# Side-chain chemistry at a helical site on a DUF721 protein

A largely helical surface that mixes small hydrophobic side chains with charged and polar ones poses a double problem: a binder must cover the nonpolar patches while giving the polar groups partners to replace water. Such a site, on a DUF721 domain-containing protein from Acidihalobacter, was the target for a nanobody. All structures and binding effects were computed, not measured.

Target sequence: MRKINSFLPTELLAQASRYDVITQLLRASLPERLAQHAWYGGTLGEHIIVITDSGNWVTPLRFEQASILAHLRNEAGINAVRISIKVSPDPIPSER

Starting nanobody: QVQLVESGGGSVQPGESLRLSCQASGRLSSIPVGAWYRQAPGKQRELVARILSHGLAHYGDSAWGRFTISRDNTRNTVYLQMTSLNVEDTAVYYCNGLIRDLDYGGRIVNYWGRGTQVTVSS

Folding the sequences together gives this model.
Amino acid sequence: MRKINSFLPTELLAQASRYDVITQLLRASLPERLAQHAWYGGTLGEHIIVITDSGNWVTPLRFEQASILAHLRNEAGINAVRISIKVSPDPIPSER
Amino acid sequence: QVQLVESGGGSVQPGESLRLSCQASGRLSSIPVGAWYRQAPGKQRELVARILSHGLAHYGDSAWGRFTISRDNTRNTVYLQMTSLNVEDTAVYYCNGLIRDLDYGGRIVNYWGRGTQVTVSS
Repeated sequence: MRKINSFLPTELLAQASRYDVITQLLRASLPERLAQHAWYGGTLGEHIIVITDSGNWVTPLRFEQASILAHLRNEAGINAVRISIKVSPDPIPSER
Repeated sequence: QVQLVESGGGSVQPGESLRLSCQASGRLSSIPVGAWYRQAPGKQRELVARILSHGLAHYGDSAWGRFTISRDNTRNTVYLQMTSLNVEDTAVYYCNGLIRDLDYGGRIVNYWGRGTQVTVSS
């Protein structure tokens, strides 16, 4: 009945949380195998919080710090000087 | 609003090549990340490749060594060159982009294309 043959409002796409968009930017700066284990956890002071699902990824993620910081500064305007890595076996609730 | 439109899909025989194109149209200022995903029947969507605004690329396992992602920022277009195709490459290929959308105040919005079919059969 209420068919819209033109574009739907992009509200569905714009409802992606800012954290989800920044997670996607973060992952884009990483090799795919590592990207699957990284989530943006926000900023605390001058640190970007990177959440991972296993301690196995802490050292590889630390190695990528410069790439992560540069990409998020350039594309998301996040001005941080360091990443802080937190391990959480269930890093993102499925509901979001 | 931005739209992503794929082209270049089709049917080919094993060993042949295809080049997919994805053009972003609408009011955008940049494409921080462009990507190609694919989904074969009965399988989950998987990353084929992604490329950053300055050209750095990352590849999924399925594309390794056979596919090349590239971009033309002046045409707002992302390409996927596929070579040495085999039957396991049969899938719908989706363009994906993190795009700075001027209709949303320059916020980065995640867009998906409608997909283009690639069929490899002898």

Residues are numbered sequentially along each chain, not by an antibody scheme. Every swap was made in the nanobody, and each variant was built on and compared with the running best.

At the start, the nanobody's CDR1 touched target Ala28 and Glu75, while CDR2 spanned target residues 27 to 32 and reached His71 and Glu75. CDR3 covered target Val21, Gln24 and Leu25 and also met Glu75.

## 1. Arg50Tyr

Arg50Tyr, in CDR2, was strongly disfavored by the calculation. The arginine had formed a salt bridge with target Glu32, hydrogen-bonded to the Arg27 backbone and packed against Ala28. The variant could not be placed reliably, perhaps because neutral tyrosine cannot replace that charge pairing.

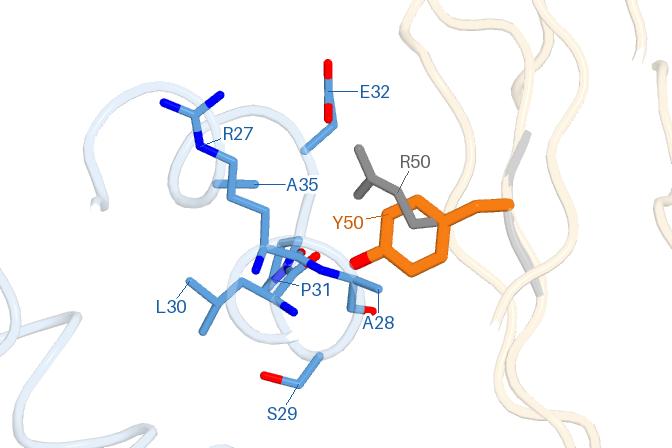
Arg50Tyr overlaid on the earlier pose near target Arg27, Ala28 and Glu32, with the old side chain gray, the new one orange and target residues blue. Dashes in these pictures mark polar contacts in a single prediction; the discussion ignores those that don't recur across predictions.

## 2. His58Tyr and Arg100Met

Together, His58Tyr (CDR2) and Arg100Met (CDR3) gave a much poorer predicted binder, with no dependable pose. His58 had hydrogen-bonded to the backbone of target Ala28 and rested on Leu30 and Pro31. Arg100 had held both the carboxylate and the backbone of target Glu75, which methionine cannot do. Either swap could have been responsible.

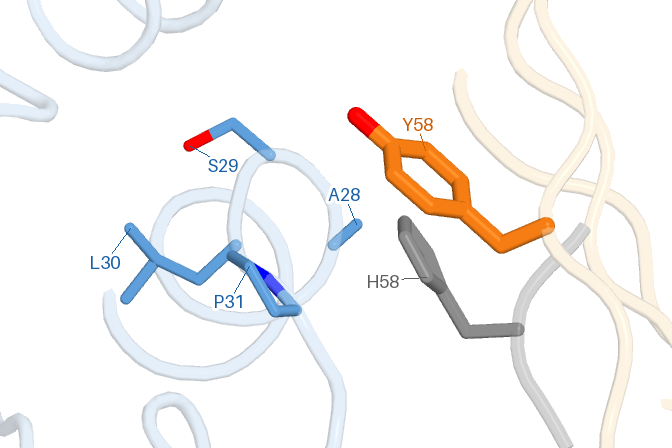
His58Tyr beside target Ala28, Ser29, Leu30 and Pro31.

## 3. Ser53Arg

The calculation favored Ser53Arg, in CDR2, and it became the running best. Serine's hydrogen bond to target Glu75 gave way to a salt bridge, suggesting that this carboxylate was better served by an opposite charge.

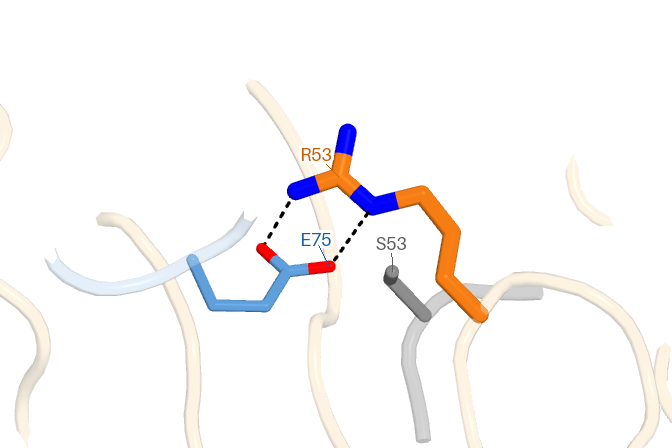
Ser53Arg beside target Glu75.

## 4. Leu52Arg and Asn110Ser

Leu52Arg (CDR2) with Asn110Ser (CDR3) produced a better predicted binder, and both were carried forward. Arg52 kept leucine's packing against target Ala28 and His71 and added a hydrogen bond to His71, as its long aliphatic stem and polar tip allow. Ser110 lost asparagine's bond to target Gln24. The pose also shifted, with nanobody Arg50 now bonding to Gln24 and His58 to the Ala28 backbone, so neither swap could take sole credit.

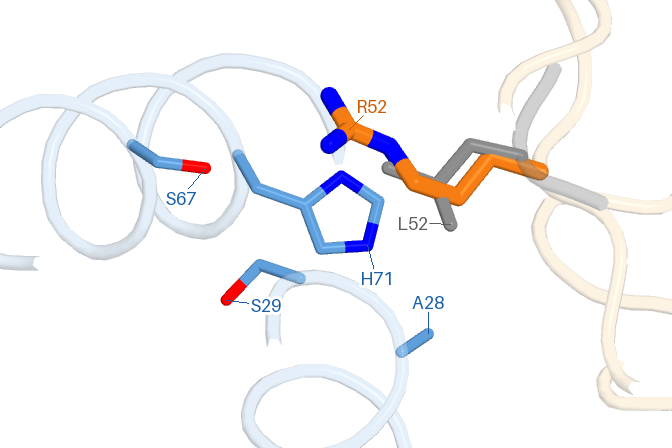
Leu52Arg among target Ala28, Ser29, Ser67 and His71.

## 5. Pro32Leu and Arg53Gln

Combining Pro32Leu (CDR1) and Arg53Gln was heavily disfavored by the calculation, leaving the pose uncertain. Both original residues had met target Glu75, proline by packing and arginine by a salt bridge. Losing the charge or proline's backbone constraint might explain this.

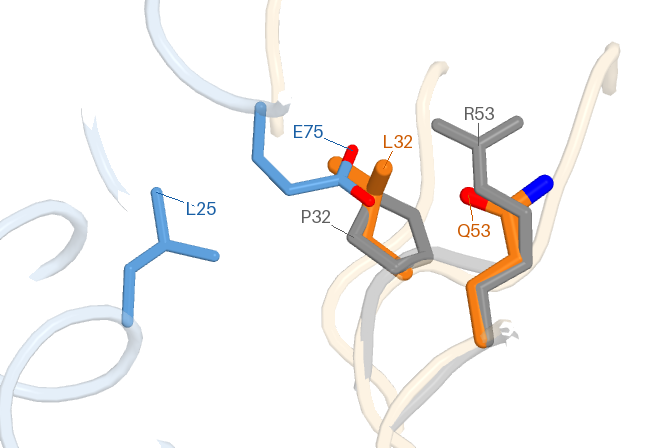
Pro32Leu and Arg53Gln overlaid on the earlier pose near target Leu25 and Glu75.

## 6. Pro32His and Val33Leu

The CDR1 swaps Pro32His and Val33Leu made a far poorer predicted binder. Pro32 had lain against target Glu75 and Val33 against Ala28. No credible pose emerged, and the bulkier replacements may have crowded these contacts.

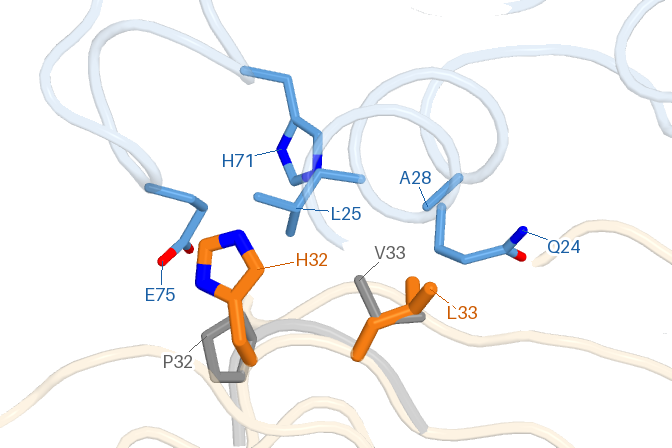
Pro32His and Val33Leu overlaid on the earlier pose near target Leu25, Ala28 and Glu75.

## 7. Arg50Tyr

Repeated on the current running best, Arg50Tyr was again strongly disfavored by the calculation and could not be placed. Arginine's hydrogen-bond partner was now target Gln24, but its Glu32 salt bridge and Ala28 packing were common to both backgrounds, making them the likelier essentials.

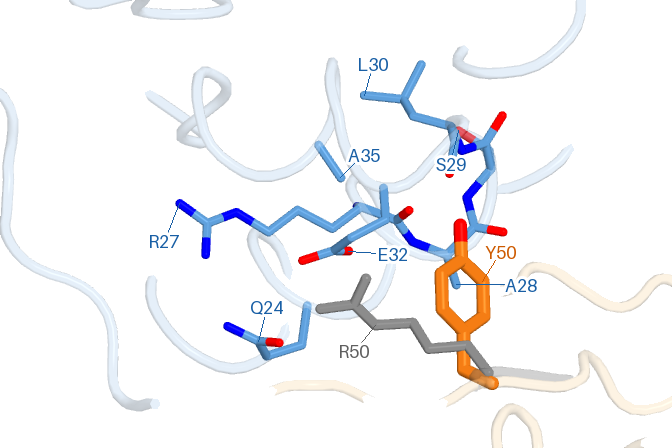
Arg50Tyr overlaid on the earlier pose near target Gln24, Ala28 and Glu32.

## 8. Leu98Val

Leu98Val, in CDR3, was favored by the calculation and retained. Although smaller, valine kept the packing on target Gln24 and Leu25 and added Val21. Nanobody Val33 gained contact with target Leu25, Arg50 packed against Arg27, and Ser110 replaced Arg50 in bonding to Gln24. The shorter side chain may have let the surfaces settle together.

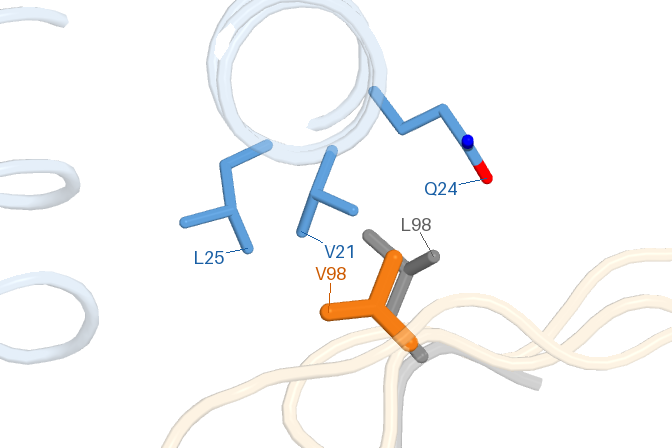
Leu98Val against target Val21, Gln24 and Leu25.

## 9. Ser110Asn

Reverting with Ser110Asn yielded a poorer predicted binder. Asparagine bonded to target Asp20 instead of Gln24, which paired with nanobody Tyr37. In this background, the shorter serine seemed better matched to Gln24.

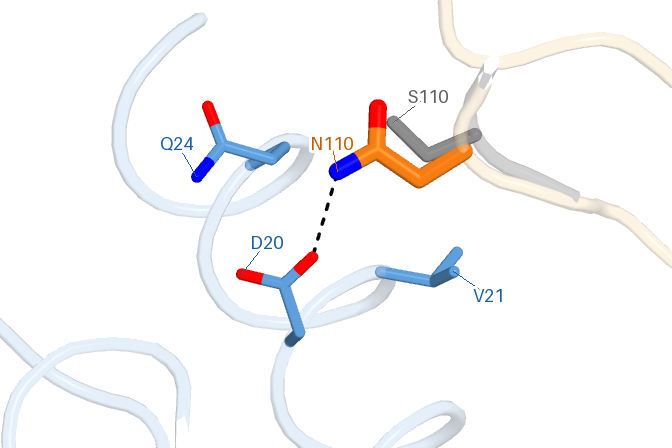
Ser110Asn near target Asp20, Val21 and Gln24.

## 10. Arg100Gly

The calculation strongly disfavored Arg100Gly. Arginine's hydrogen bond to the backbone of target Glu75 disappeared, glycine made no lasting contact, and nanobody Ile108 left target Leu25. Relief of a close like-charge approach between nanobody Arg50 and target Arg27 did not compensate. Arg100 probably helped anchor CDR3.

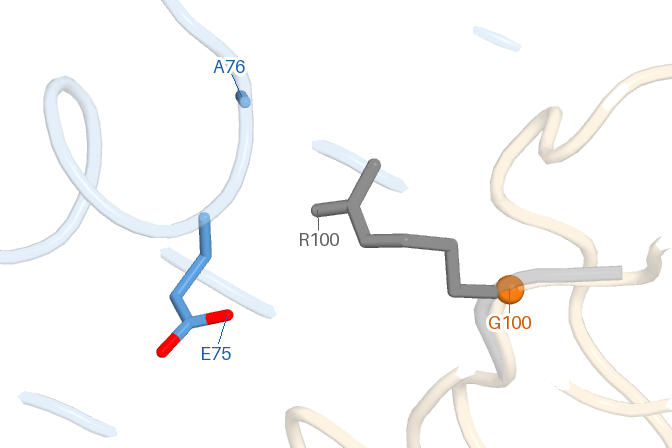
Arg100Gly near target Glu75 and Ala76.

## 11. Arg52His

Arg52His was a much poorer predicted binder. Arginine had packed on both target Ala28 and His71, whereas histidine packed only on His71, to which it also hydrogen-bonded. That bond apparently could not make up for the shorter reach and lost Ala28 contact.

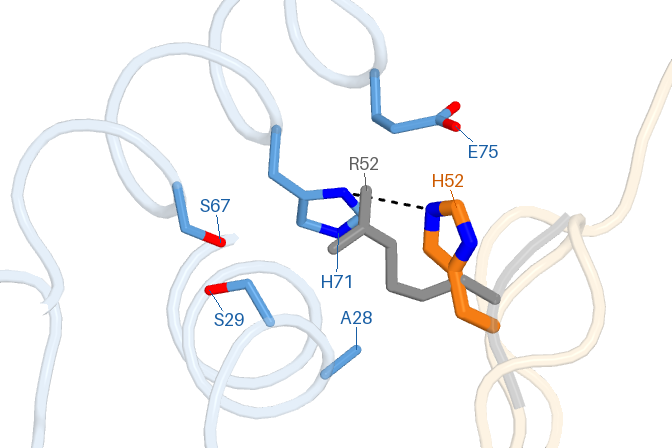
Arg52His among target Ala28, Ser29, His71 and Glu75.

## 12. Tyr59Asn and Arg100Phe

Tyr59Asn (CDR2) paired with Arg100Phe was sharply disfavored by the calculation, and no trustworthy pose resulted. Tyr59 had only grazed target Glu32. Phenylalanine cannot donate Arg100's hydrogen bond to the target Glu75 backbone, a loss consistent with the glycine result, although Asn59 may have contributed.

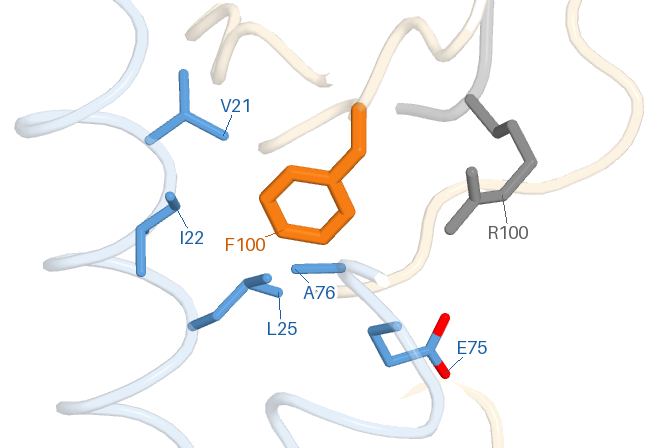
Arg100Phe overlaid on the earlier pose near target Leu25, Glu75 and Ala76.

## 13. Ile108Phe and Ser110Thr

With Ile108Phe and Ser110Thr, both in CDR3, the design became a far poorer predicted binder of uncertain orientation. Ile108 had fitted against target Val21, Leu25 and Ala76, while Ser110 bonded to Gln24. Both swaps added bulk, and either might have spoiled the fit.

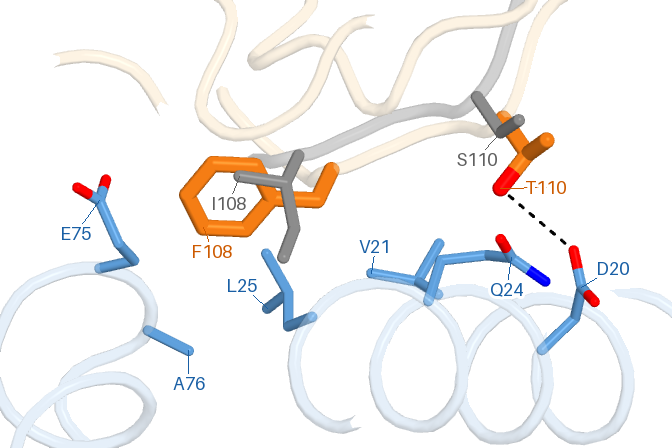
Ile108Phe and Ser110Thr near target Val21, Gln24, Leu25 and Ala76.

## 14. Ser110Tyr

Ser110Tyr was strongly disfavored by the calculation. Tyrosine kept the hydrogen bond to target Gln24 and added packing on Asp20 and Gln24, but nanobody Val98 lost its Gln24 contact. The ring may have gained its contacts at the expense of the surrounding fit.

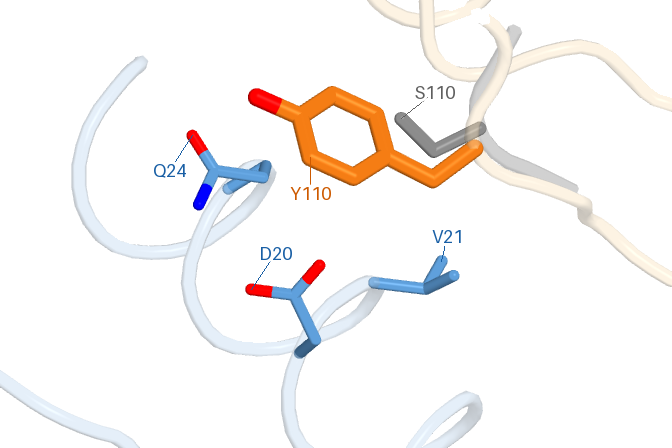
Ser110Tyr against target Asp20, Val21 and Gln24.

## 15. Arg52Leu and Arg53Ser

The double reversion Arg52Leu and Arg53Ser gave a much poorer predicted binder. Leu52 still packed on target Ala28 and His71, but position 53 traded its Glu75 salt bridge for a hydrogen bond, and nanobody Arg50 stopped packing on target Arg27. Reduced positive charge near Glu75 was a plausible cause, though the swaps were not separated here.

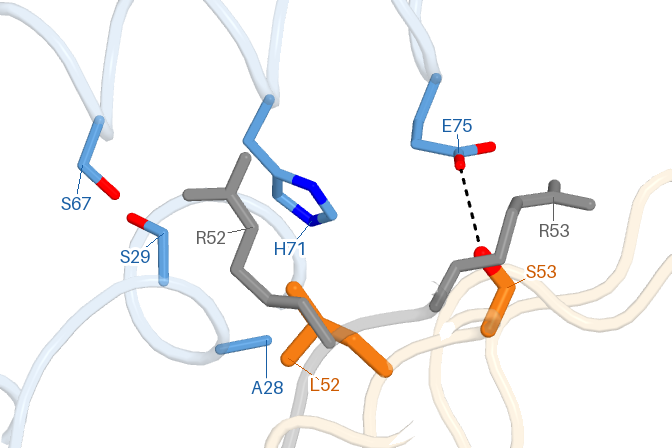
Arg52Leu and Arg53Ser near target Ala28, His71 and Glu75.

## 16. His54Asp and Val109Phe

His54Asp (CDR2) and Val109Phe (CDR3) were jointly favored by the calculation and entered the running best. Their own contacts did not explain this: position 54 had no stable partner before or after, and position 109 only brushed target Val21. Elsewhere, nanobody Arg52 gained a hydrogen bond to target Ser29 and His58 packed against it, while Ile108 left target Leu25. The benefit was probably indirect.

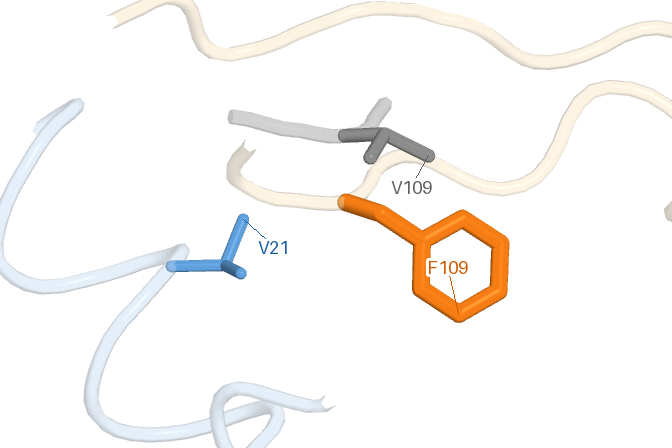
Val109Phe near target Val21.

## 17. Arg52Asn

Arg52Asn left a far poorer predicted binder. Asparagine scarcely reached target Ala28 and His71 and lacked arginine's bond to Ser29. The pose moved, and nanobody His58 lost its contacts with the target Ala28 backbone and Ser29. As with histidine, polarity without length seemed insufficient.

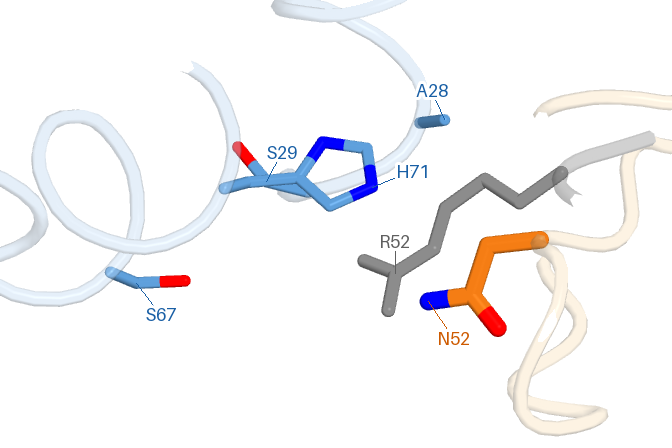
Arg52Asn among target Ala28, Ser29, Ser67 and His71.

## The final design and what the site favors

The best design overall was variant 16, carrying Leu52Arg, Ser53Arg, His54Asp, Leu98Val, Val109Phe and Asn110Ser. It was a far better predicted binder than the starting nanobody, and its interface was modelled with confidence.

Final nanobody: QVQLVESGGGSVQPGESLRLSCQASGRLSSIPVGAWYRQAPGKQRELVARIRRDGLAHYGDSAWGRFTISRDNTRNTVYLQMTSLNVEDTAVYYCNGVIRDLDYGGRIFSYWGRGTQVTVSS

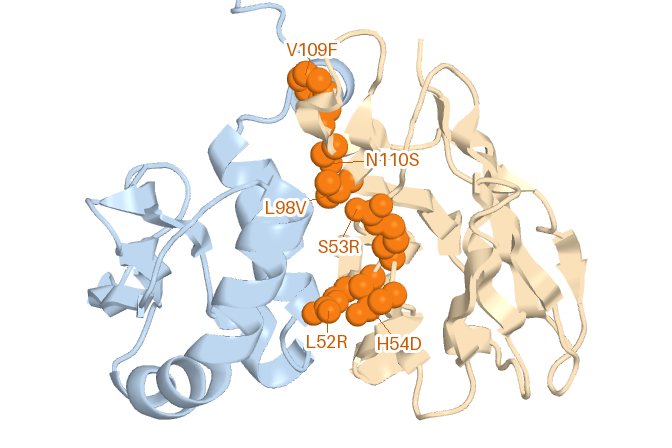
The final complex, with the target pale blue, the nanobody pale orange and side chains that differ from the start as orange spheres.

The predictions favored arginines facing the target's glutamates: Arg50 at Glu32, and Arg53 and Arg100 at Glu75. Nanobody position 52 also suited arginine, long enough to pack across target Ala28 and His71 and bond to Ser29. Nanobody Pro32, Val33 and His58 supplied further contacts, but were changed only in pairs, so their individual needs remained unresolved.

Around target Val21, Gln24 and Leu25, the predictions favored compact side chains: valine at nanobody position 98 and serine at 110, alongside the original Ile108. They argued against removing the arginines, shortening position 52 or enlarging position 110, even when the replacement offered a hydrogen bond of its own.